The binder covered an alanine-rich surface of a Cro/CI family transcriptional regulator from Pseudomonadota, made up of helices and their adjoining loops. Target and binder were modeled together, and both the structures and the binding outcomes below are predictions rather than measurements.

Target sequence: MDALSRAVEIAKGQAALASAIGVKQQHVWNWLSRGRVPAEHCPAIERATAGAVRCEELRPDVAWGVLREQVEPTPEPAKAGA

Starting nanobody (VHH): QVQLQESGGGLEQPGGSLRLSCATSGVTETLILMGWYRQAPGKQRELVATFFIIGSTFYADFVEGRFTISRDNAKNTVYLQMNGLRPEDTAVYYCHAGAYSRRRRRFNEYWGQGTQVTVSS

Predicted starting complex, target first:
């Protein structure tokens, strides 16, 4: 069972998952049919499942490690101009 | 151990209202969702409404805007406000929770004992 199918099972349906991540059920159905989740929707799925389904599982071809580094504390804004 | 306790069921007239409550205790896992299912005699258990902990909600089509799910974070309680009740809403309503154990890397489901809702014809 692929990662998207696990997210659908956790949410208890395609329509329920779609509602949780802010898309239409038809989008989830299409992703299941094609076997591919668009990368831009993977973070919402990870968030909606509280990390039970991760971006790396949904799209292993994407370099999520770069984005994970962005969770470090944001540097303070430059004081020039402020 | 996670425990779900429903209350608020009962007998009502068509067009009436009921408010179901589900209190949770013993949660040590990360909650993902809470919700309500129902089961009428001779029918399969069916999803009524889901409250995702991230704030989104989902309702089955048959709800038709009549029910509202909400959560009181301070009390770890989820509610189902049921308005415009119909005889076909007669069923046992079950509270449901889904949680993820990061340590065990498992999704677990928990169910209440059920509360009877009866809408007289």
């Amino acid at each position: 069972m692929d990662a998207l199918s696990r997210a659908v099972e956790i949410a208890k349906g395609q329509a329920a998952l779609a509602s949780a991540i802010g898309v239409k059920q038809q989008h989830v159905w299409n992703w299941l049919s094609r076997g591919r989740v668009p990368a831009e929707h993977c973070p919402a799925i990870e968030r909606a499942t509280a990390g039970a389904v991760r971006c790396e599982e949904l799209r292993p071809d994407v370099a999520w490690g770069v984005l994970r580094e962005q969770v470090e504390p944001t540097p303070e804004p430059a004081k020039a101009g402020a | 151990q996670v425990q779900l306790q429903e209350s608020g069921g009962g007998l009502e007239q068509p067009g009436g209202s009921l408010r179901l409550s589900c209190a949770t205790s013993g949660v040590t896992e990360t909650l993902i969702l809470m919700g309500w299912y129902r089961q009428a005699p001779g029918k399969q258990r069916e999803l009524v409404a889901t409250f995702f902990i991230i704030g989104s909600t989902f309702y089955a089509d048959f709800v038709e805007g009549r029910f509202t799910i909400s959560r009181d974070n301070a009390k770890n309680t989820v509610y189902l406000q049921m308005n415009g009740l119909r005889p076909e809403d007669t069923a046992v309503y079950y509270c449901h929770a889904g949680a993820y154990s990061r340590r065990r890397r498992r999704f677990n489901e928990y169910w209440g004992q059920g509360t009877q809702v009866t809408v007289s014809s």

Numbering is sequential along each chain and follows no antibody scheme. Initially, the binder's CDR1 loop lay against target Ile10, Ala11, Thr49 and Ala50. CDR2 covered target Ala11, Ala15, Ala16, Ser19, Ala20, Arg47 and Ala48, while CDR3 reached Ile10, Lys12 and Ala52. Each design was made from the best one so far, called the template, and compared with it.

## Design 1

The binder received tyrosine in place of Ile32, tryptophan in place of Thr57 and asparagine in place of Tyr100. Ile32 had rested against target Ile10, Thr49 and Ala50, the Thr57 backbone had hydrogen-bonded to target Ser19, and Tyr100 had touched target Ala52. The calculation strongly disfavored the combination. No reliable binding arrangement emerged, and the three effects could not be separated.

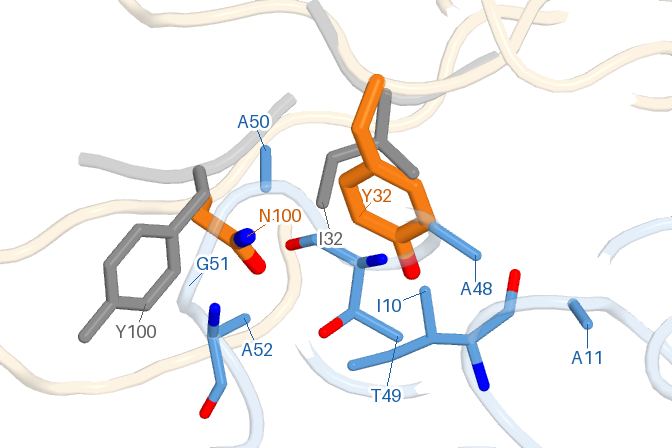
Binder Tyr32 and Asn100 overlaid on the template near target Ile10, Thr49, Ala50 and Ala52, with old side chains gray, new ones orange and target residues blue. Each close-up shows one of several predicted models, with close polar atoms joined by dashes; the text counts only contacts that most of the models share.

## Design 2

This design carried alanine in place of Ser56, serine in place of Thr57 and arginine in place of Phe107. Ser56 and Thr57 had hydrogen-bonded to target Ala20 and Ser19, respectively, and Phe107 had leaned on target Ile10. It was heavily disfavored and could not be placed with confidence. Charged arginine may be a poor partner for isoleucine, although it was not tested alone.

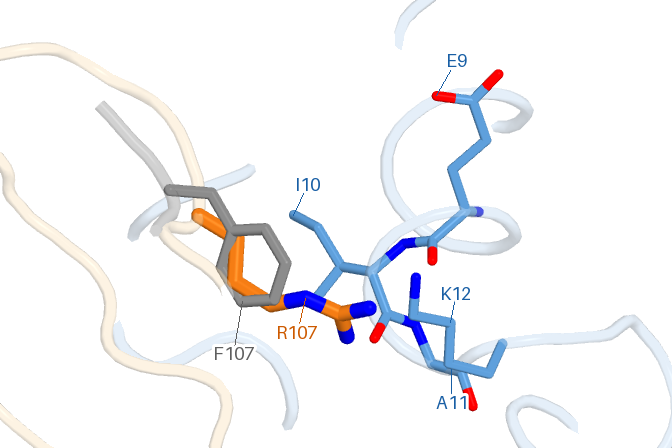
Arginine in place of Phe107, overlaid near target Glu9 to Lys12.

## Design 3

Leucine was put in place of Phe52, whose ring had covered target Ala11, Ala16 and Ala20. The mutation was disfavored by a wide margin, leaving the binder's position uncertain. A broad, flat ring probably spans these three methyl groups better than a smaller, branched side chain.

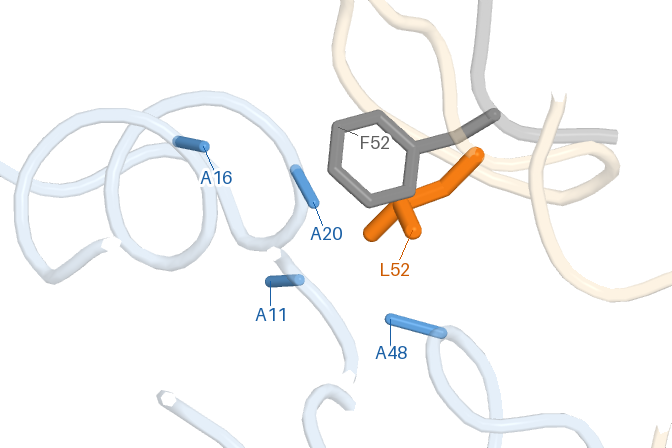
Leucine in place of Phe52, overlaid near target Ala11, Ala16 and Ala20.

## Design 4

Isoleucine stood in place of Leu31, which had only grazed target Ala50. The calculation strongly disfavored it and gave no dependable complex. So slight an original contact did not explain the result.

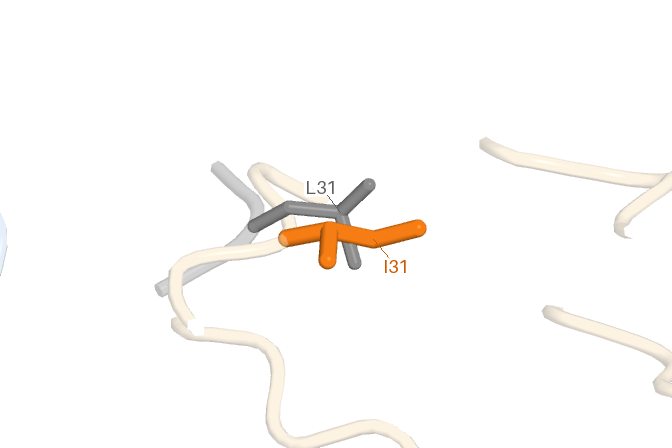
Isoleucine in place of binder Leu31.

## Design 5

The mutations were arginine in place of Thr30 and glycine in place of both Phe52 and His96. Phe52 had covered three target alanines, whereas Thr30 and His96 had merely brushed target Ala50 and Lys12, respectively. This set was sharply disfavored, with no credible placement. Loss of the Phe52 ring plausibly contributed, given design 3.

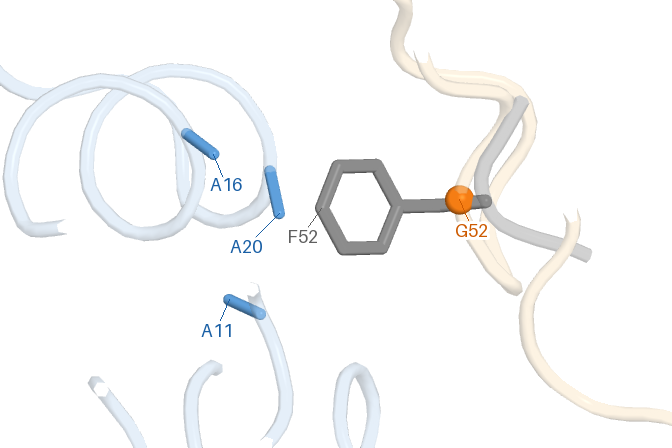
Glycine in place of Phe52, overlaid near target Ala11, Ala16 and Ala20.

## Design 6

Aspartate was introduced in place of Ser101, a CDR3 residue with no consistent target contact. The calculation favored this design, which became the template. Asp101 made no lasting contact either, so its contacts did not explain the gain. Its negative charge might have tempered the five arginines that follow it in the loop.

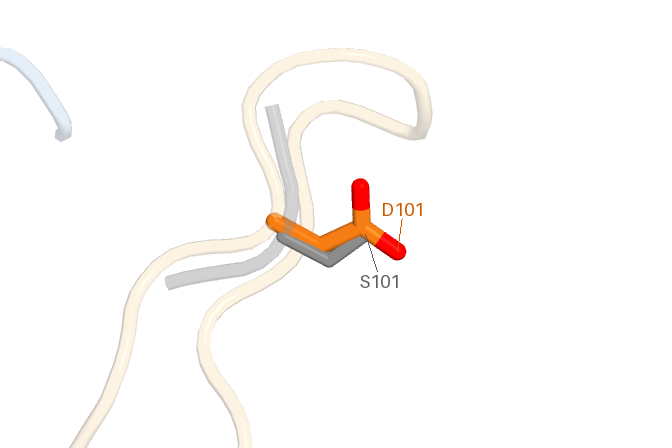
Aspartate in place of binder Ser101.

## Design 7

The new template received isoleucine in place of Ser56, glutamine in place of Phe58 and asparagine in place of Tyr100. Ser56 had hydrogen-bonded to target Ala20, Phe58 had covered target Ala15, Ala16 and Ser19, and Tyr100 had met target Gly51 and Ala52. The result was strongly disfavored and its geometry uncertain. Exchanging two rings for polar amides may have removed useful packing.

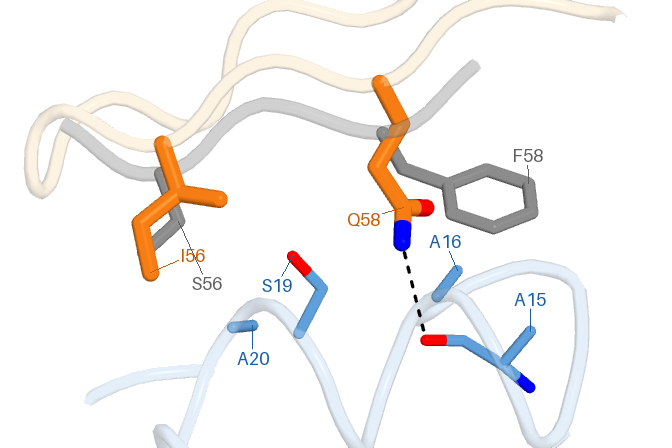
Glutamine in place of Phe58 and isoleucine in place of Ser56, with target Ala15, Ala16, Ser19 and Ala20.

## Design 8

Here leucine stood in place of Phe58, which had lain along target Ala15, Ala16 and Ser19. The calculation disfavored it heavily and could not position the binder reliably. As at binder position 52, hydrophobic character alone seemed insufficient.

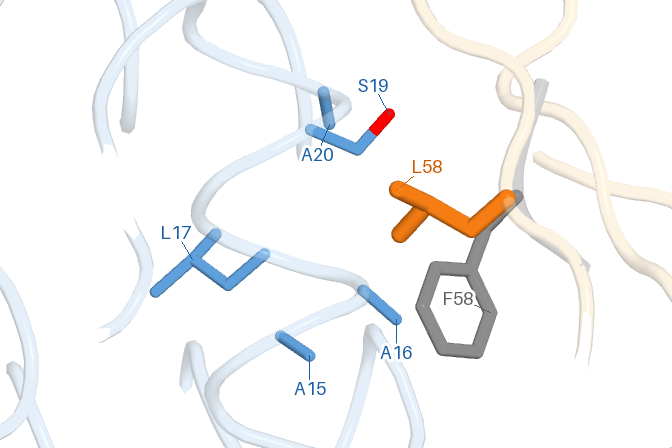
Leucine in place of Phe58, overlaid near target Ala15, Ala16 and Ser19.

## Design 9

Aspartate was tried in place of Phe52, the partner of target Ala11, Ala16 and Ala20. It was strongly disfavored, and no trustworthy complex resulted. Besides lacking the ring, aspartate would probably be costly to bury against methyl groups that cannot compensate its charge.

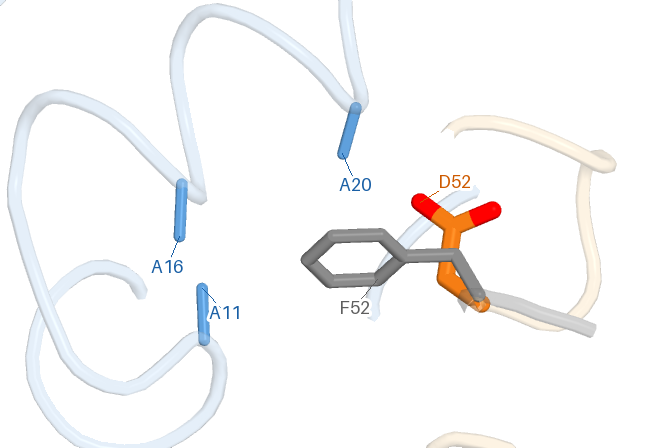
Aspartate in place of Phe52, overlaid near target Ala11, Ala16 and Ala20.

## Design 10

This design had phenylalanine in place of Ile54, which had sat against target Arg47 and Ala48. The calculation disfavored it by a large margin. The ring still met Arg47 but touched target Ala50 instead of Ala48, suggesting that it could not settle where the branched side chain had.

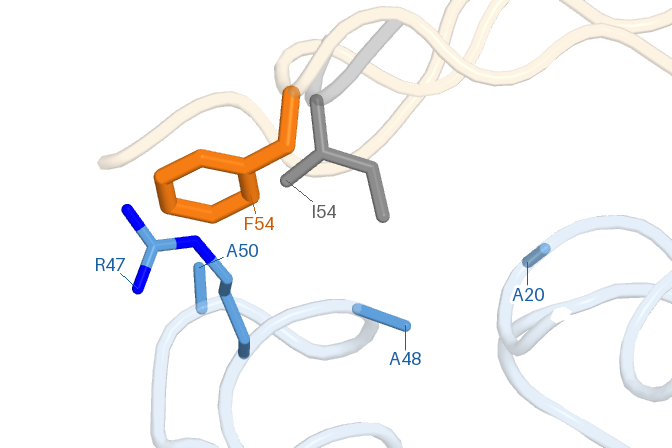
Phenylalanine in place of Ile54, with target Ala20, Arg47, Ala48 and Ala50.

## Design 11

Tyrosine went in place of Ser56, which had touched target Ala20 and hydrogen-bonded to its backbone. The design was sharply disfavored, with no well-defined binding mode. There was probably too little room for a ring so close to the target helix.

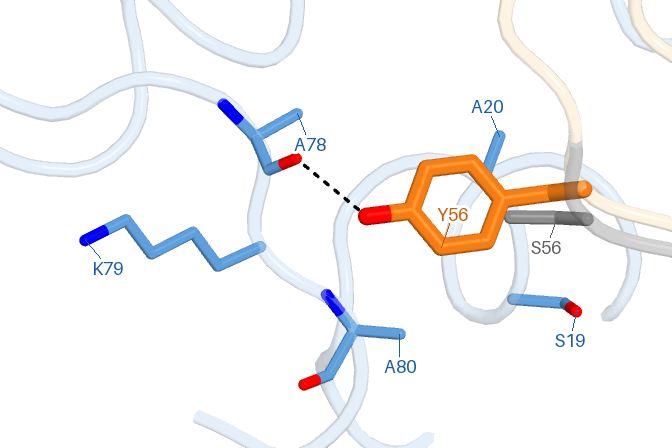
Tyrosine in place of Ser56, with target Ser19, Ala20 and Ala78 to Ala80.

## Design 12

Glycine was put in place of Phe58, the residue over target Ala15, Ala16 and Ser19. Strongly disfavored by the calculation, this binder could not be placed with any certainty. Removing the side chain presumably left that helix face uncovered.

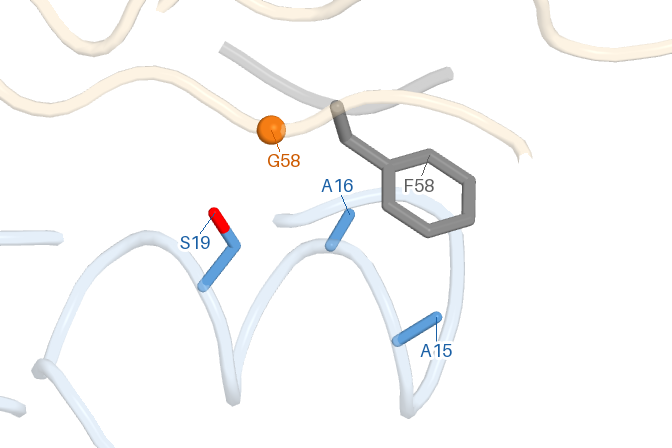
Glycine in place of Phe58, with target Ala15, Ala16 and Ser19.

## Design 13

The binder carried asparagine in place of Leu33, valine in place of Ile54 and histidine in place of Phe58. Leu33 had contacted target Ala11, Ile54 target Arg47 and Ala48, and Phe58 target Ala15, Ala16 and Ser19. The calculation disfavored this design, though less severely than the preceding one.

Asn33 hydrogen-bonded to the backbone of target Ile10, Val54 kept both contacts, and His58 met the two alanines but not Ser19. Binder Ser56 also lost its hydrogen bond and packing with target Ala20. The new bond apparently did not offset these losses, but no single mutation could be blamed.

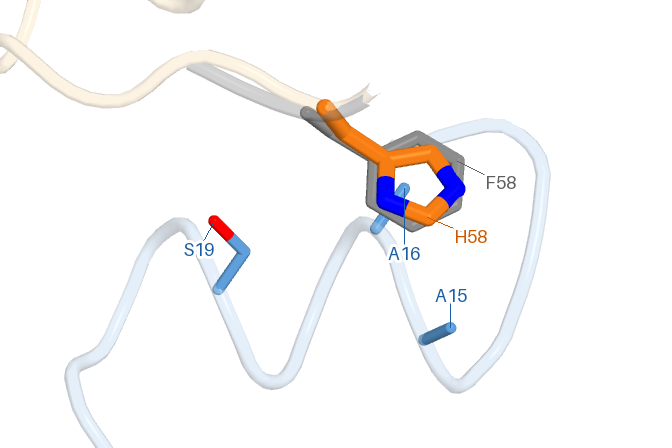
Histidine in place of Phe58, with target Ala15, Ala16 and Ser19.

## Design 14

Tyrosine in place of Ile32 was now tested alone, at the contact with target Ile10, Thr49 and Ala50. It was heavily disfavored and yielded no reliable arrangement. The ring was probably too bulky, which may also have mattered in design 1.

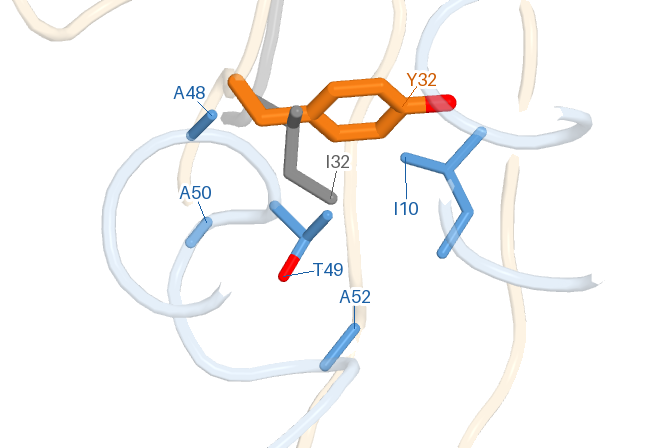
Tyrosine in place of Ile32, with target Ile10, Thr49 and Ala50.

## Design 15

Glycine stood in place of Ile54, the neighbor of target Arg47 and Ala48. The calculation strongly disfavored the mutation. Gly54 made no persistent contact, and binder Thr57 lost its backbone hydrogen bond to target Ser19. The isoleucine may therefore have helped seat the surrounding loop.

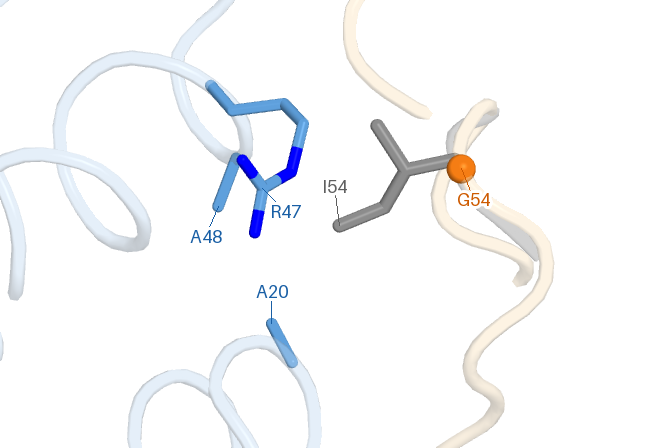
Glycine in place of Ile54, with target Ala20, Arg47 and Ala48.

## Design 16

This design combined methionine in place of Ile32, histidine in place of Thr57 and tryptophan in place of Phe58. Ile32 had met target Ile10, Thr49 and Ala50, the Thr57 backbone had bonded to target Ser19, and Phe58 had covered target Ala15, Ala16 and Ser19. It was disfavored by a wide margin, and its placement was unresolved. Longer or larger side chains may together have crowded the interface.

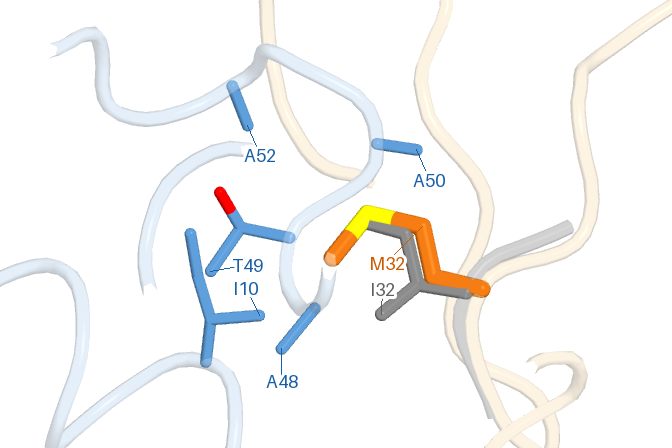
Methionine in place of Ile32, overlaid near target Ile10, Thr49 and Ala50.

## Design 17

The sole mutation was alanine in place of Ser56, which had both touched target Ala20 and hydrogen-bonded to its backbone. It was favored by the calculation and joined Asp101 in the template. Ala56 kept the packing without the bond, suggesting that a compact fit mattered more than the hydroxyl. In hindsight, the other mutations in design 2 were the likelier cause of that result.

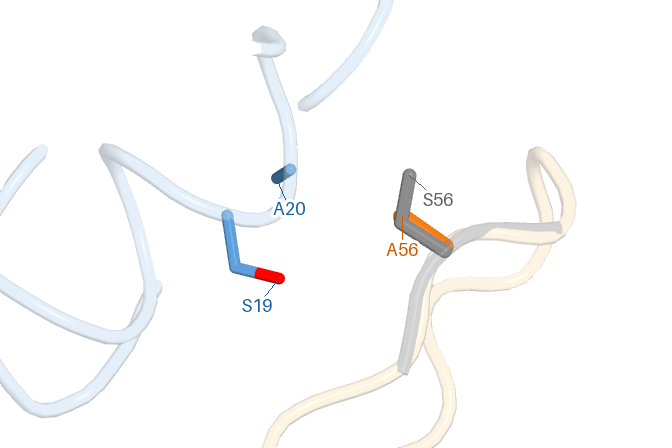
Alanine in place of Ser56, with target Ser19 and Ala20.

## Design 18

The template received alanine in place of Ile32, asparagine in place of Ala56 and tyrosine in place of Phe107. Ile32 had been touching target Ile10 and Thr49, Ala56 target Ala20, and Phe107 target Ile10. The calculation favored the combination, and all three mutations were kept.

Ala32 lay against target Thr49 and Ala50, Asn56 touched target Ala20 and restored the hydrogen bond to its backbone, and Tyr107 spanned target Ile10 and Ala52. Binder Thr30 and Tyr100 gained packing against target Ala50, while binder Leu33 shifted from target Ala11 to Ile10. Binder His96 lost its contact with target Lys12, and binder Arg102 its hydrogen bond to the Ala50 backbone. The smaller residue 32 may have let its neighbors approach, but no mutation's contribution was isolated.

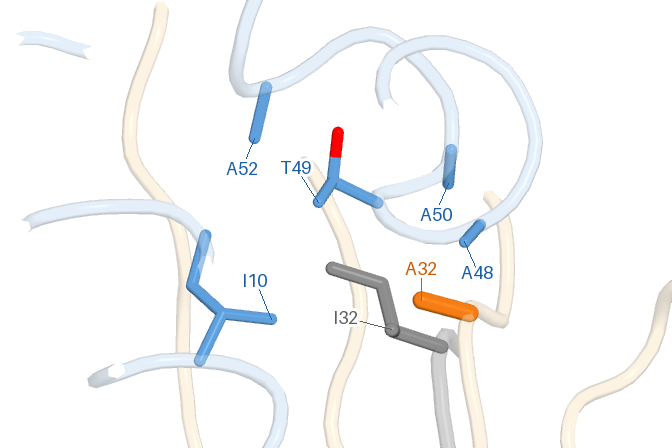
Alanine in place of Ile32, with target Ile10, Thr49, Ala50 and Ala52.

## The resulting binder and the target's preferences

Design 18 was the best overall, strongly favored by the calculation over the starting nanobody. It differed from the start by Ala32, Asn56, Asp101 and Tyr107, and its interface was predicted with confidence.

Final sequence: QVQLQESGGGLEQPGGSLRLSCATSGVTETLALMGWYRQAPGKQRELVATFFIIGNTFYADFVEGRFTISRDNAKNTVYLQMNGLRPEDTAVYYCHAGAYDRRRRRYNEYWGQGTQVTVSS

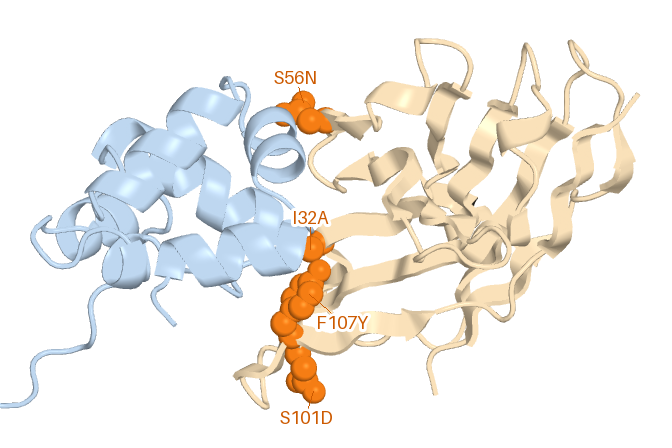
The final complex, with the target pale blue, the binder pale orange and side chains that differ from the start as orange spheres.

The predictions favored a binder centered on hydrophobic CDR2 side chains: phenylalanine at positions 52 and 58 over the target's alanine-rich helices, and isoleucine at 54 against target Arg47 and Ala48. Binder position 56 suited a compact residue beside target Ala20, with or without a hydrogen bond. Around target Ile10 and Thr49 to Ala52, the preferred arrangement combined a small binder Ala32 with Thr30, Leu33, Tyr100 and Tyr107. Aspartate was favored at binder position 101 despite lacking a steady contact, and binder Glu109, never varied, formed a salt bridge with target Lys12.

The predictions argued against giving up either CDR2 phenylalanine, even for leucine. They also weighed against glycine or phenylalanine at binder position 54, tyrosine at 32 or 56, and the seemingly conservative isoleucine in place of Leu31.